# Editing an antibody Fv against a Paraburkholderia OB-fold protein

The target is an OB-fold nucleic acid binding domain-containing protein from Paraburkholderia.

Target sequence: MIVLSSDEVVLRLEHIAREEGRHTFISGRLRVDAEYVGDMGQVYFRVNGVGALRNAVIRAIDEARLNQTMMV

Starting heavy and light chains, each numbered sequentially: VH: EVQLVESGGGLVQPGGSLRLSCAASGFTFDSYRANWVRQAPGKGLEWVANINAYNGKKYYVDSVRGRFTISRDNAKNSLYLQMNSLRAEDTAVYYCARREIIDLYDGFYEKFYWGQGTLVTVSS VL: DIQMTQSPSTLSASVGDRVTITCRASQSVFFDLAWYQQKPRKAPKLLIYKANQLQSGVPSRFSGSGSGTEFTLTISSLQPDDFATYYCQQYFSNPWTFGGGTKVEIK

A model of the two together, with the target as the first chain:
């Protein structure tokens, strides 16, 4: 299994959204929606329904990973 | 479990038409691209067409553009390939195929699905 | 479209040999490369995805390596069941593209 950093997960999510038009990542309480808007050539993110920039998405994944590790 | 089953192949004369179907069970065609891939006798694998699940955009290999039409019916969980103006070089086994992405905290896991194929023979 | 160049096209080998098949992409496909085994009149069988991830139920003598533009499939000790044709496939970018295939034959 290739283990990705939170940055790399976001890069993959962006790529999937560009190729498929959109992708939704759901893990535990975290929901990240990525949507490609062809007119603007950009991928837009929402974290739990709220618009977010790339760095905020990375931080949300980092937090989800910490919470998963602490739930033993 | 998850299955893809192609049907609609057969023998047809050049210039004729056929409609291929791919029925899915265990998942729906509403999340990831669905693909047609063909293999001529003794030859390699060639991607033919796909349809985007989100926006419905259709893509074709150049050799079939204008002659083949891909479509899907989400209610019937089926993918179709309408093949018109068939040529001898379209003779092949046609597969439907799909990739599914499974999200994990530390990456992405993927599953691939292929049908068993349906033979199309274009011959006088 | 991303072109996949596979080599060799035909490979003669004996049971027990180490076999290496190469696949090159015309531009980076990251890790999004799959390897398939195909026997006559059968659908392709997935062996490897994400360049080096072994599909469930595939014998451990199969392994994959590489990233970006250069990839290899290795069979550490060829078995009678391994005489087949092998294909690489990129799935990084639409559309999917396949290598031309490598037929592994009995020497």
């Amino acid at each position: 299994m290739i283990v990705l950093s939170s940055d790399e997960v976001v890069l993959r999510l962006e790529h999937i959204a560009r190729e498929e038009g959109r992708h939704t990542f759901i893990s535990g309480r975290l929901r990240v929606d990525a949507e490609y808007v062809g007119d603007m050539g950009q991928v837009y993110f929402r974290v739990n329904g709220v618009g977010a920039l790339r760095n905020a998405v990375i931080r949300a994944i980092d937090e989800a990973r910490l919470n998963q590790t602490m739930m033993v | 479990e998850v299955q893809l089953v192609e049907s609609g192949g057969g023998l047809v004369q050049p210039g004729g038409s056929l409609r291929l179907s791919c029925a899915a069970s265990g998942f729906t065609f509403d999340s990831y691209r669905a693909n047609w891939v063909r293999q001529a006798p003794g030859k390699g694998l060639e991607w033919v067409a796909n349809i985007n699940a989100y926006n419905g955009k259709k893509y074709y290999v150049d050799s079939v553009r204008g002659r083949f039409t891909i479509s899907r019916d989400n209610a019937k969980n089926s993918l179709y390939l309408q093949m018109n103006s068939l040529r001898a070089e379209d003779t092949a086994v046609y597969y439907c195929a799909r990739r599914e992405i499974i999200d994990l905290y530390d990456g992405f896991y993927e599953k691939f699905y292929w049908g068993q194929g349906t033979l199309v023979t274009v011959s006088s | 479209d991303i072109q996949m160049t596979q080599s060799p096209s035909t490979l003669s080998a004996s049971v027990g040999d180490r076999v290496t098949i190469t696949c090159r992409a015309s531009q980076s496909v990251f890790f999004d490369l799959a390897w398939y085994q195909q026997k006559p009149r059968k659908a392709p069988k997935l062996l490897i995805y994400k360049a080096n991830q072994l599909q469930s139920g595939v014998p451990s003598r199969f392994s994959g390596s590489g990233s970006g533009t250069e990839f290899t499939l290795t069979i550490s000790s060829l078995q009678p069941d391994d005489f087949a044709t092998y294909y690489c496939q990129q799935y990084f970018s639409n559309p999917w593209t396949f290598g031309g295939g490598t037929k592994v034959e009995i020497k």

Every structure here is a prediction, and every binding outcome is computed from those structures rather than measured.

## Heavy Y54 and the surrounding loops

The first candidate combines heavy Y54L and heavy D106V. Benchmarked against the starting design, it ranks far lower for predicted binding. Heavy Y54, in CDR-H2, lies against target G21 and R22 and hydrogen bonds to target E35, while heavy D106, in CDR-H3, makes a backbone hydrogen bond with target L4. Leucine has no hydroxyl to offer E35, but the candidate has no reliable pose, and the two edits cannot be separated.

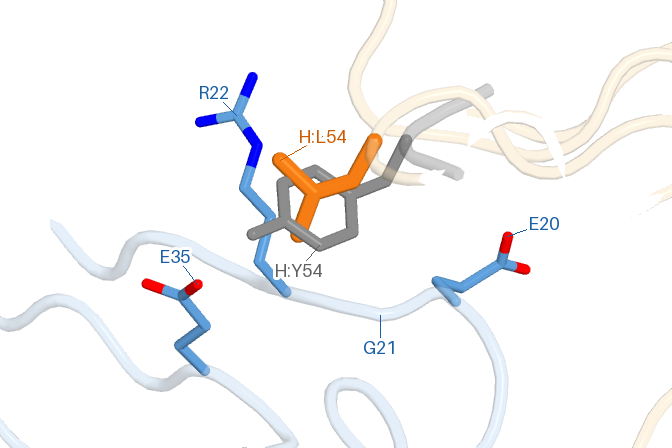
Heavy Y54L near target G21, R22 and E35, with the old side chain gray, the new one orange and target residues blue. Only one of the repeated predictions is pictured each time, with dashes for its possible hydrogen bonds; the text follows the consensus of the predictions, so the two can differ.

Heavy R33H, I101Q and D106M come next, and together they likely make a far poorer binder than the starting design. Heavy R33, in CDR-H1, hydrogen bonds with target E19 and E20, and heavy I101, in CDR-H3, rests on target I16 and H23. Glutamine may be too polar for that patch, though the model cannot place this candidate with confidence.

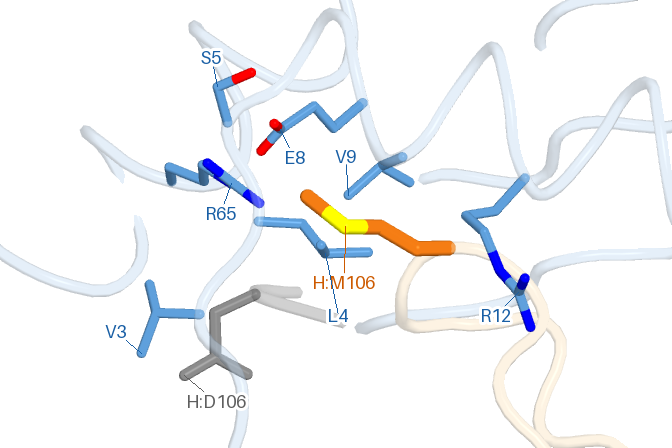
Heavy D106M, laid onto the earlier design's pose, near target L4, R12 and R65.

With the starting design as the baseline, heavy Y54Q alone lowers predicted affinity. Glutamine still lies against target G21 and R22, but its hydrogen bond goes to the R22 backbone instead of E35. Heavy Y32 also loses its packing against target H23. A flexible amide appears to be a poor substitute for the broad ring and long reach of tyrosine.

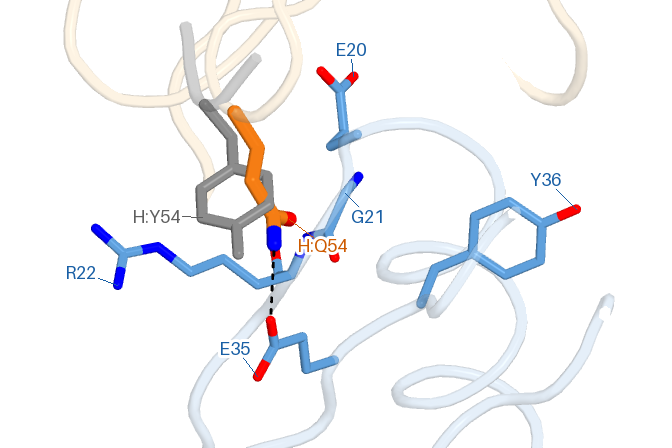
Heavy Y54Q beside target G21, R22, E35 and Y36.

With heavy Y54H, light D32Y and light S93K, predicted binding goes down. Light D32, in CDR-L1, forms a salt bridge with target R12 that a neutral tyrosine cannot keep, whereas light S93, in CDR-L3, only grazes target E19. The lost charge and the shorter ring at heavy 54 are both plausible causes, and there is no dependable pose to decide between them.

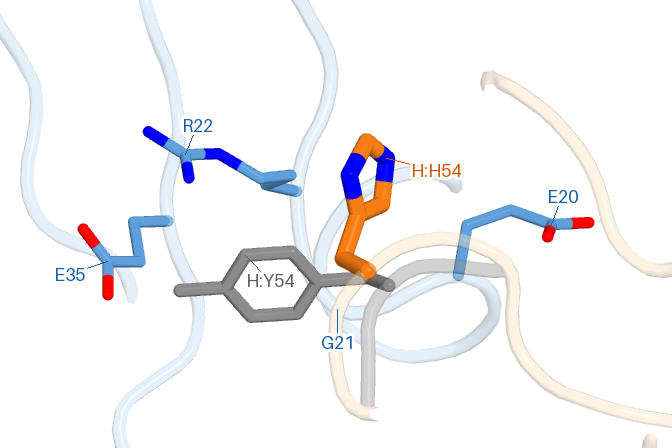
Heavy Y54H beside target G21, R22 and E35.

## CDR-H3 and its neighbors

The next candidate carries heavy Y105W, light N52G and light F92G. It ranks below the starting design for predicted binding. Heavy Y105 sits against target S27, A64, R65 and Q68, light N52 in CDR-L2 brushes target I2, and light F92 in CDR-L3 leans on target H15. Tryptophan needs more room, and glycine removes the ring beside H15. Either could matter, but the new contacts are uncertain.

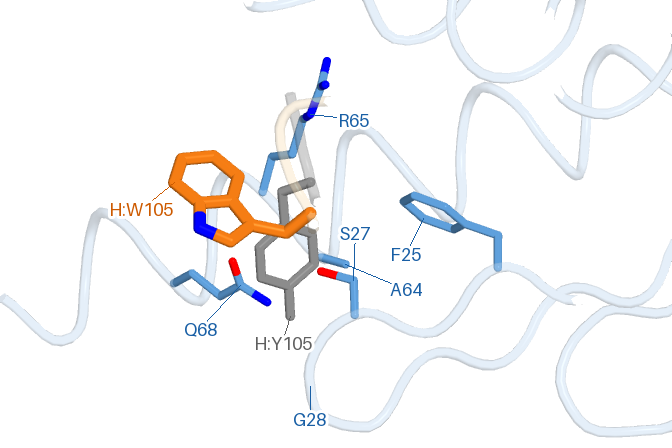
Heavy Y105W among target S27, A64, R65 and Q68.

Heavy G107Q with light F30I is predicted to give a better binder than the starting design. Heavy 107 goes from faint contact with target L4 and R65 to faint contact with target I2, and light 30, in CDR-L1, has no consistent partner before or after. Elsewhere, heavy Y32 gains a hydrogen bond to target H23. The edited residues' own contacts do not explain the gain. Both edits carry forward in the best design so far.

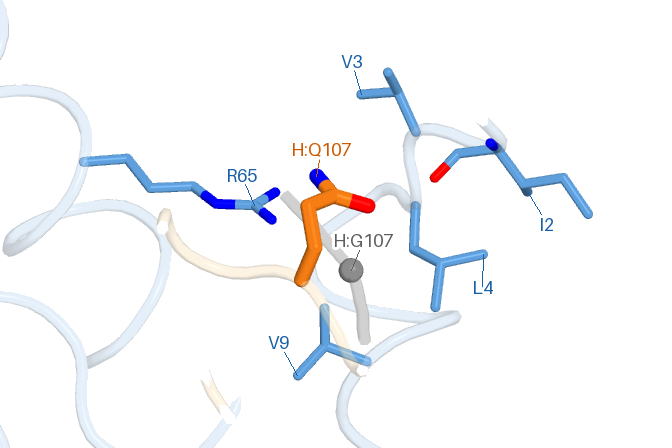
Heavy G107Q near target I2, V3, L4 and R65.

Relative to the best design so far, heavy Y54N sharply lowers predicted affinity. The tyrosine packs against target G21, R22 and E35 and hydrogen bonds to E35, while the asparagine candidate finds no convincing pose. As with glutamine, a single edit isolates the position, suggesting that polarity cannot replace the ring's size and shape.

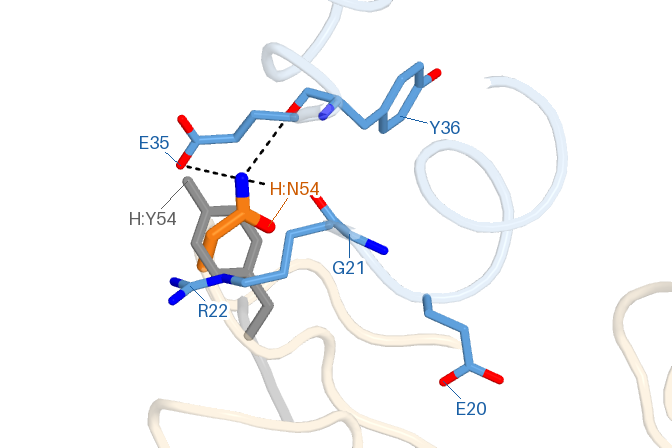
Heavy Y54N near target G21, R22, E35 and Y36.

With heavy D103Q, predicted binding goes up. The aspartate in CDR-H3 hydrogen bonds to target H23 and rests on F25. Glutamine keeps the F25 contact and bonds instead to the backbone of target I26, probably because its longer side chain, able to both donate and accept hydrogen bonds, suits this strand. Heavy Q107 gains packing against target V3, although heavy Y32 loses its bond to target H23, heavy F108 leaves target L13, and light F31 leaves target I2. The edit is kept.

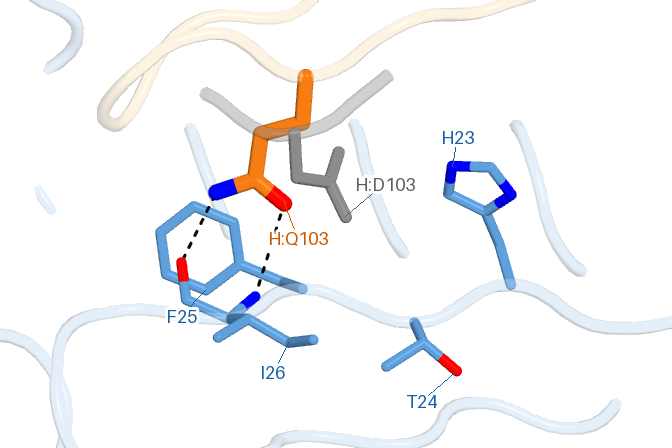
Heavy D103Q alongside target H23, T24, F25 and I26.

## Around the target helix

Benchmarked against the best design so far, light F92L ranks lower for predicted binding. Leucine keeps both the packing and the backbone hydrogen bond with target H15, so the local contacts do not account for the drop. A flat ring may fit the histidine better than a branched chain does. Light K50 also ends up near target R12, which could add repulsion between positive charges.

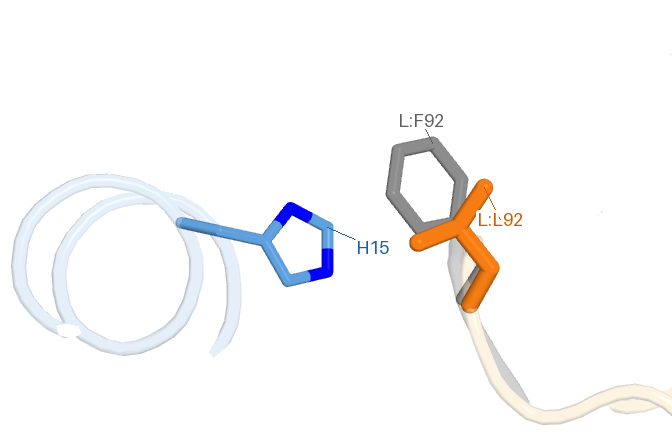
Light F92L beside target H15.

Heavy S31D is predicted to bind about on par with the best design so far. Serine and aspartate alike only skim target E20 from CDR-H1, so the added charge seems too peripheral to matter. The edit is not kept.

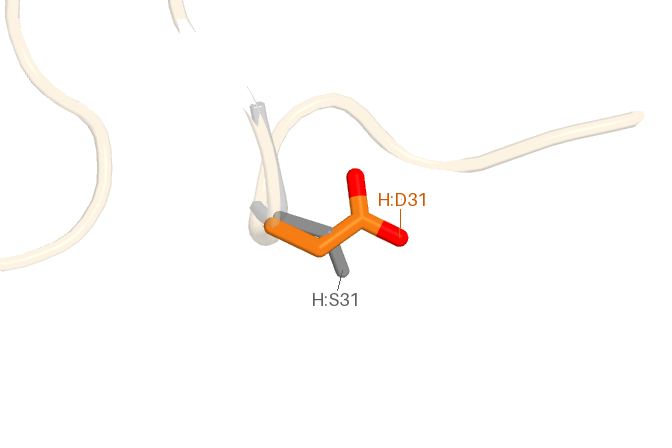
Heavy S31D, with no target residue close enough to be drawn.

With the same baseline, heavy I101N greatly lowers predicted affinity. Isoleucine sits against target I16 and H23, and with asparagine the complex can no longer be modelled confidently. The likely cost is a polar amide where a hydrophobic side chain covered the target, a reading that also fits the earlier candidate containing heavy I101Q.

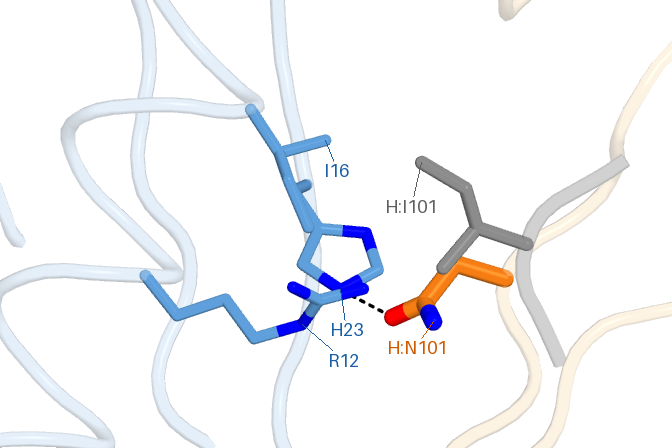
Heavy I101N near target R12, I16 and H23.

When heavy R33S, Q107Y and E110D are made together, predicted binding falls steeply. In the best design so far, heavy R33 hydrogen bonds with target E19 and E20, heavy Q107 bonds to the backbone of target I2 and L4, and heavy E110 forms a salt bridge with target R12. Tyrosine lacks glutamine's amide, and aspartate may be too short to reach R12. Without a trustworthy pose, no one edit can be blamed.

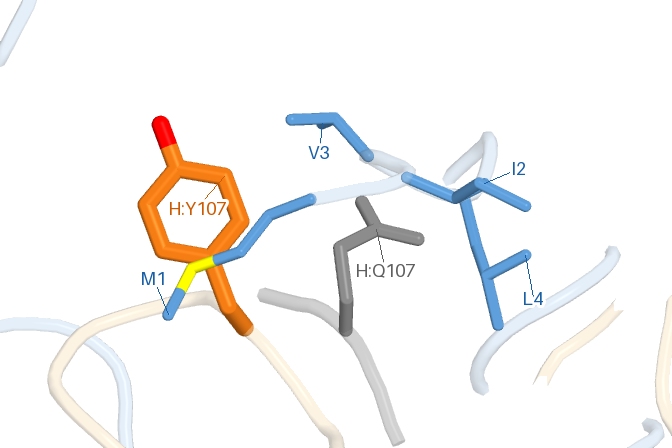
Heavy Q107Y beside target M1, I2, V3 and L4.

The next candidate combines heavy R33A, light F31L and light F92Y. It ranks above the best design so far for predicted binding. Heavy A33 gives up the bond to target E19 but keeps the backbone hydrogen bond with E20, so arginine is dispensable in this setting. Light L31 settles against target I2 and L4, where the phenylalanine had no lasting contact. Light Y92 packs against target R12 as well as H15, and hydrogen bonds to H15.

Nearby, heavy R99 gains a salt bridge with target E19, heavy F108 regains target L13, and heavy N52 trades its hydrogen bond to target E20 for packing. Heavy Y32 loses contact with target H23, as does heavy Q107 with target V3. Better hydrophobic coverage and charge pairing may outweigh those losses, but the credit belongs to the three edits as a group, and all carry forward.

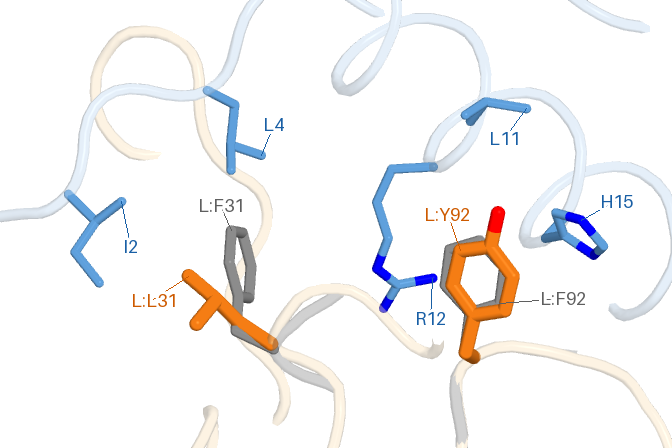
Light F92Y and F31L near target I2, L4, R12 and H15, with the old binder laid onto the new pose.

## CDR-H2 and the light-chain loops

Heavy Y32N, heavy Y54E and light Y92D together are predicted to make a far poorer binder than the best design so far. The edits remove three rings: heavy Y32 on target E20, heavy Y54 on target G21, R22 and E35, and light Y92 on target R12 and H15. Glutamate at heavy 54 might also repel E35, though the pose is too uncertain to show it.

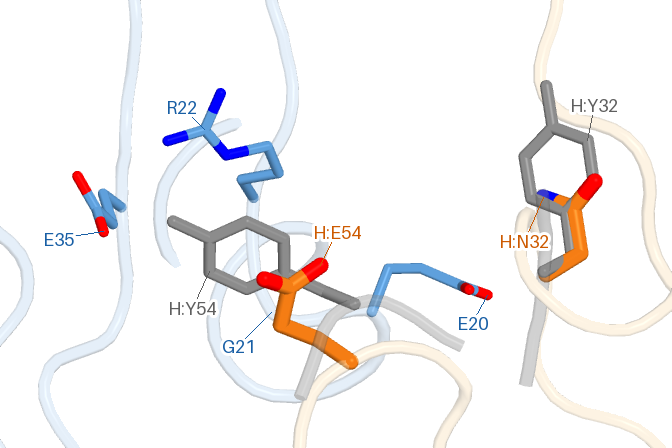
Heavy Y54E and Y32N near target E20, G21, R22 and E35.

Against the same baseline, heavy Y54N with light W96T lowers predicted affinity by a wide margin. Asparagine here hydrogen bonds to target E35 and to the backbones of G21 and Y36, but of the tyrosine's packing partners it keeps only G21. Light 96 loses a slight contact with target E19, and several heavy-chain contacts rearrange around target E20. The light edit may contribute, but given the result for heavy Y54N alone, extra hydrogen bonds seem not to repay the lost ring.

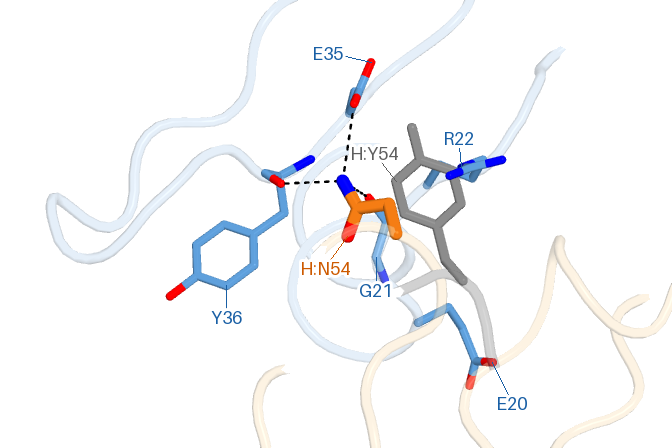
Heavy Y54N among target E20, G21, R22, E35 and Y36.

With light I30Y, predicted binding drops sharply. In the best design so far, light I30 now rests against target E8 and L11, whereas tyrosine holds no stable contact. Heavy R99 loses its salt bridge with target E19, and packing is lost between light D32 and target R12 and between heavy N52 and target E20. New contacts from heavy Y32, light Y92 and light N94 do not compensate. Since the original phenylalanine also lacked a partner, a compact aliphatic side chain probably fits this part of the helix better than a ring.

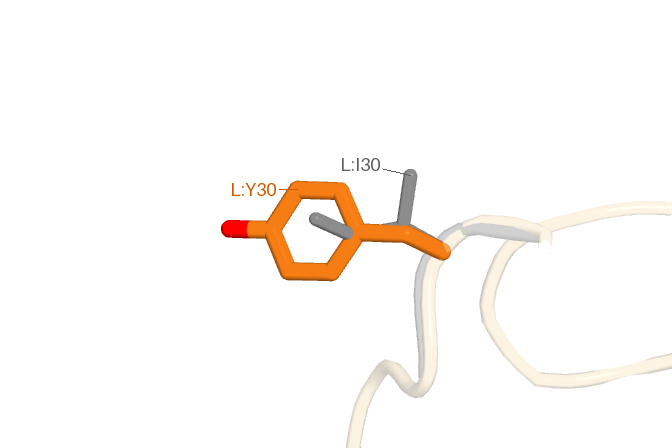
Light I30Y, with the old binder laid onto the new pose and no target residue close enough to be drawn.

## The whole interface

The overall best design carries heavy R33A, D103Q and G107Q with light F30I, F31L and F92Y. It ranks far above the start for predicted binding, and its modelled interface is moderately confident.

Final heavy and light chains: VH: EVQLVESGGGLVQPGGSLRLSCAASGFTFDSYAANWVRQAPGKGLEWVANINAYNGKKYYVDSVRGRFTISRDNAKNSLYLQMNSLRAEDTAVYYCARREIIQLYDQFYEKFYWGQGTLVTVSS VL: DIQMTQSPSTLSASVGDRVTITCRASQSVILDLAWYQQKPRKAPKLLIYKANQLQSGVPSRFSGSGSGTEFTLTISSLQPDDFATYYCQQYYSNPWTFGGGTKVEIK

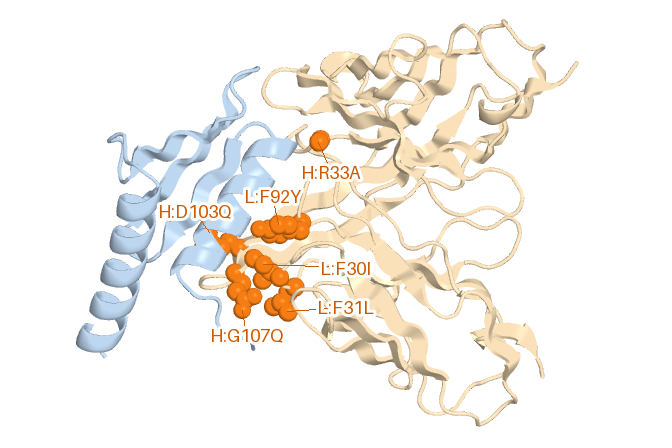
The whole final complex, with the target pale blue, the binder pale orange and the side chains that differ from the start as orange spheres.

The predictions most clearly favor tyrosine at heavy 54, spanning target G21, R22 and E35, and a hydrophobic side chain at heavy 101, against target I16 and H23. Heavy F108, never edited, extends that packing to target L13 and F25. Glutamine is favored at heavy 103, where it reaches the target backbone. Heavy Q107 does likewise, though its benefit is not isolated.

On the light chain, the predictions favor isoleucine at 30 beside target E8 and L11, and an aromatic ring at 92 against target H15. Light L31 and heavy A33 are supported only as part of a combination. The modelled charge pairs join light D32 and heavy E110 to target R12, and heavy R99 to target E19 and E20.

The edits to avoid, by these predictions, are smaller side chains at heavy 54, polar ones at heavy 101, a bulky ring at light 30 and loss of the ring at light 92.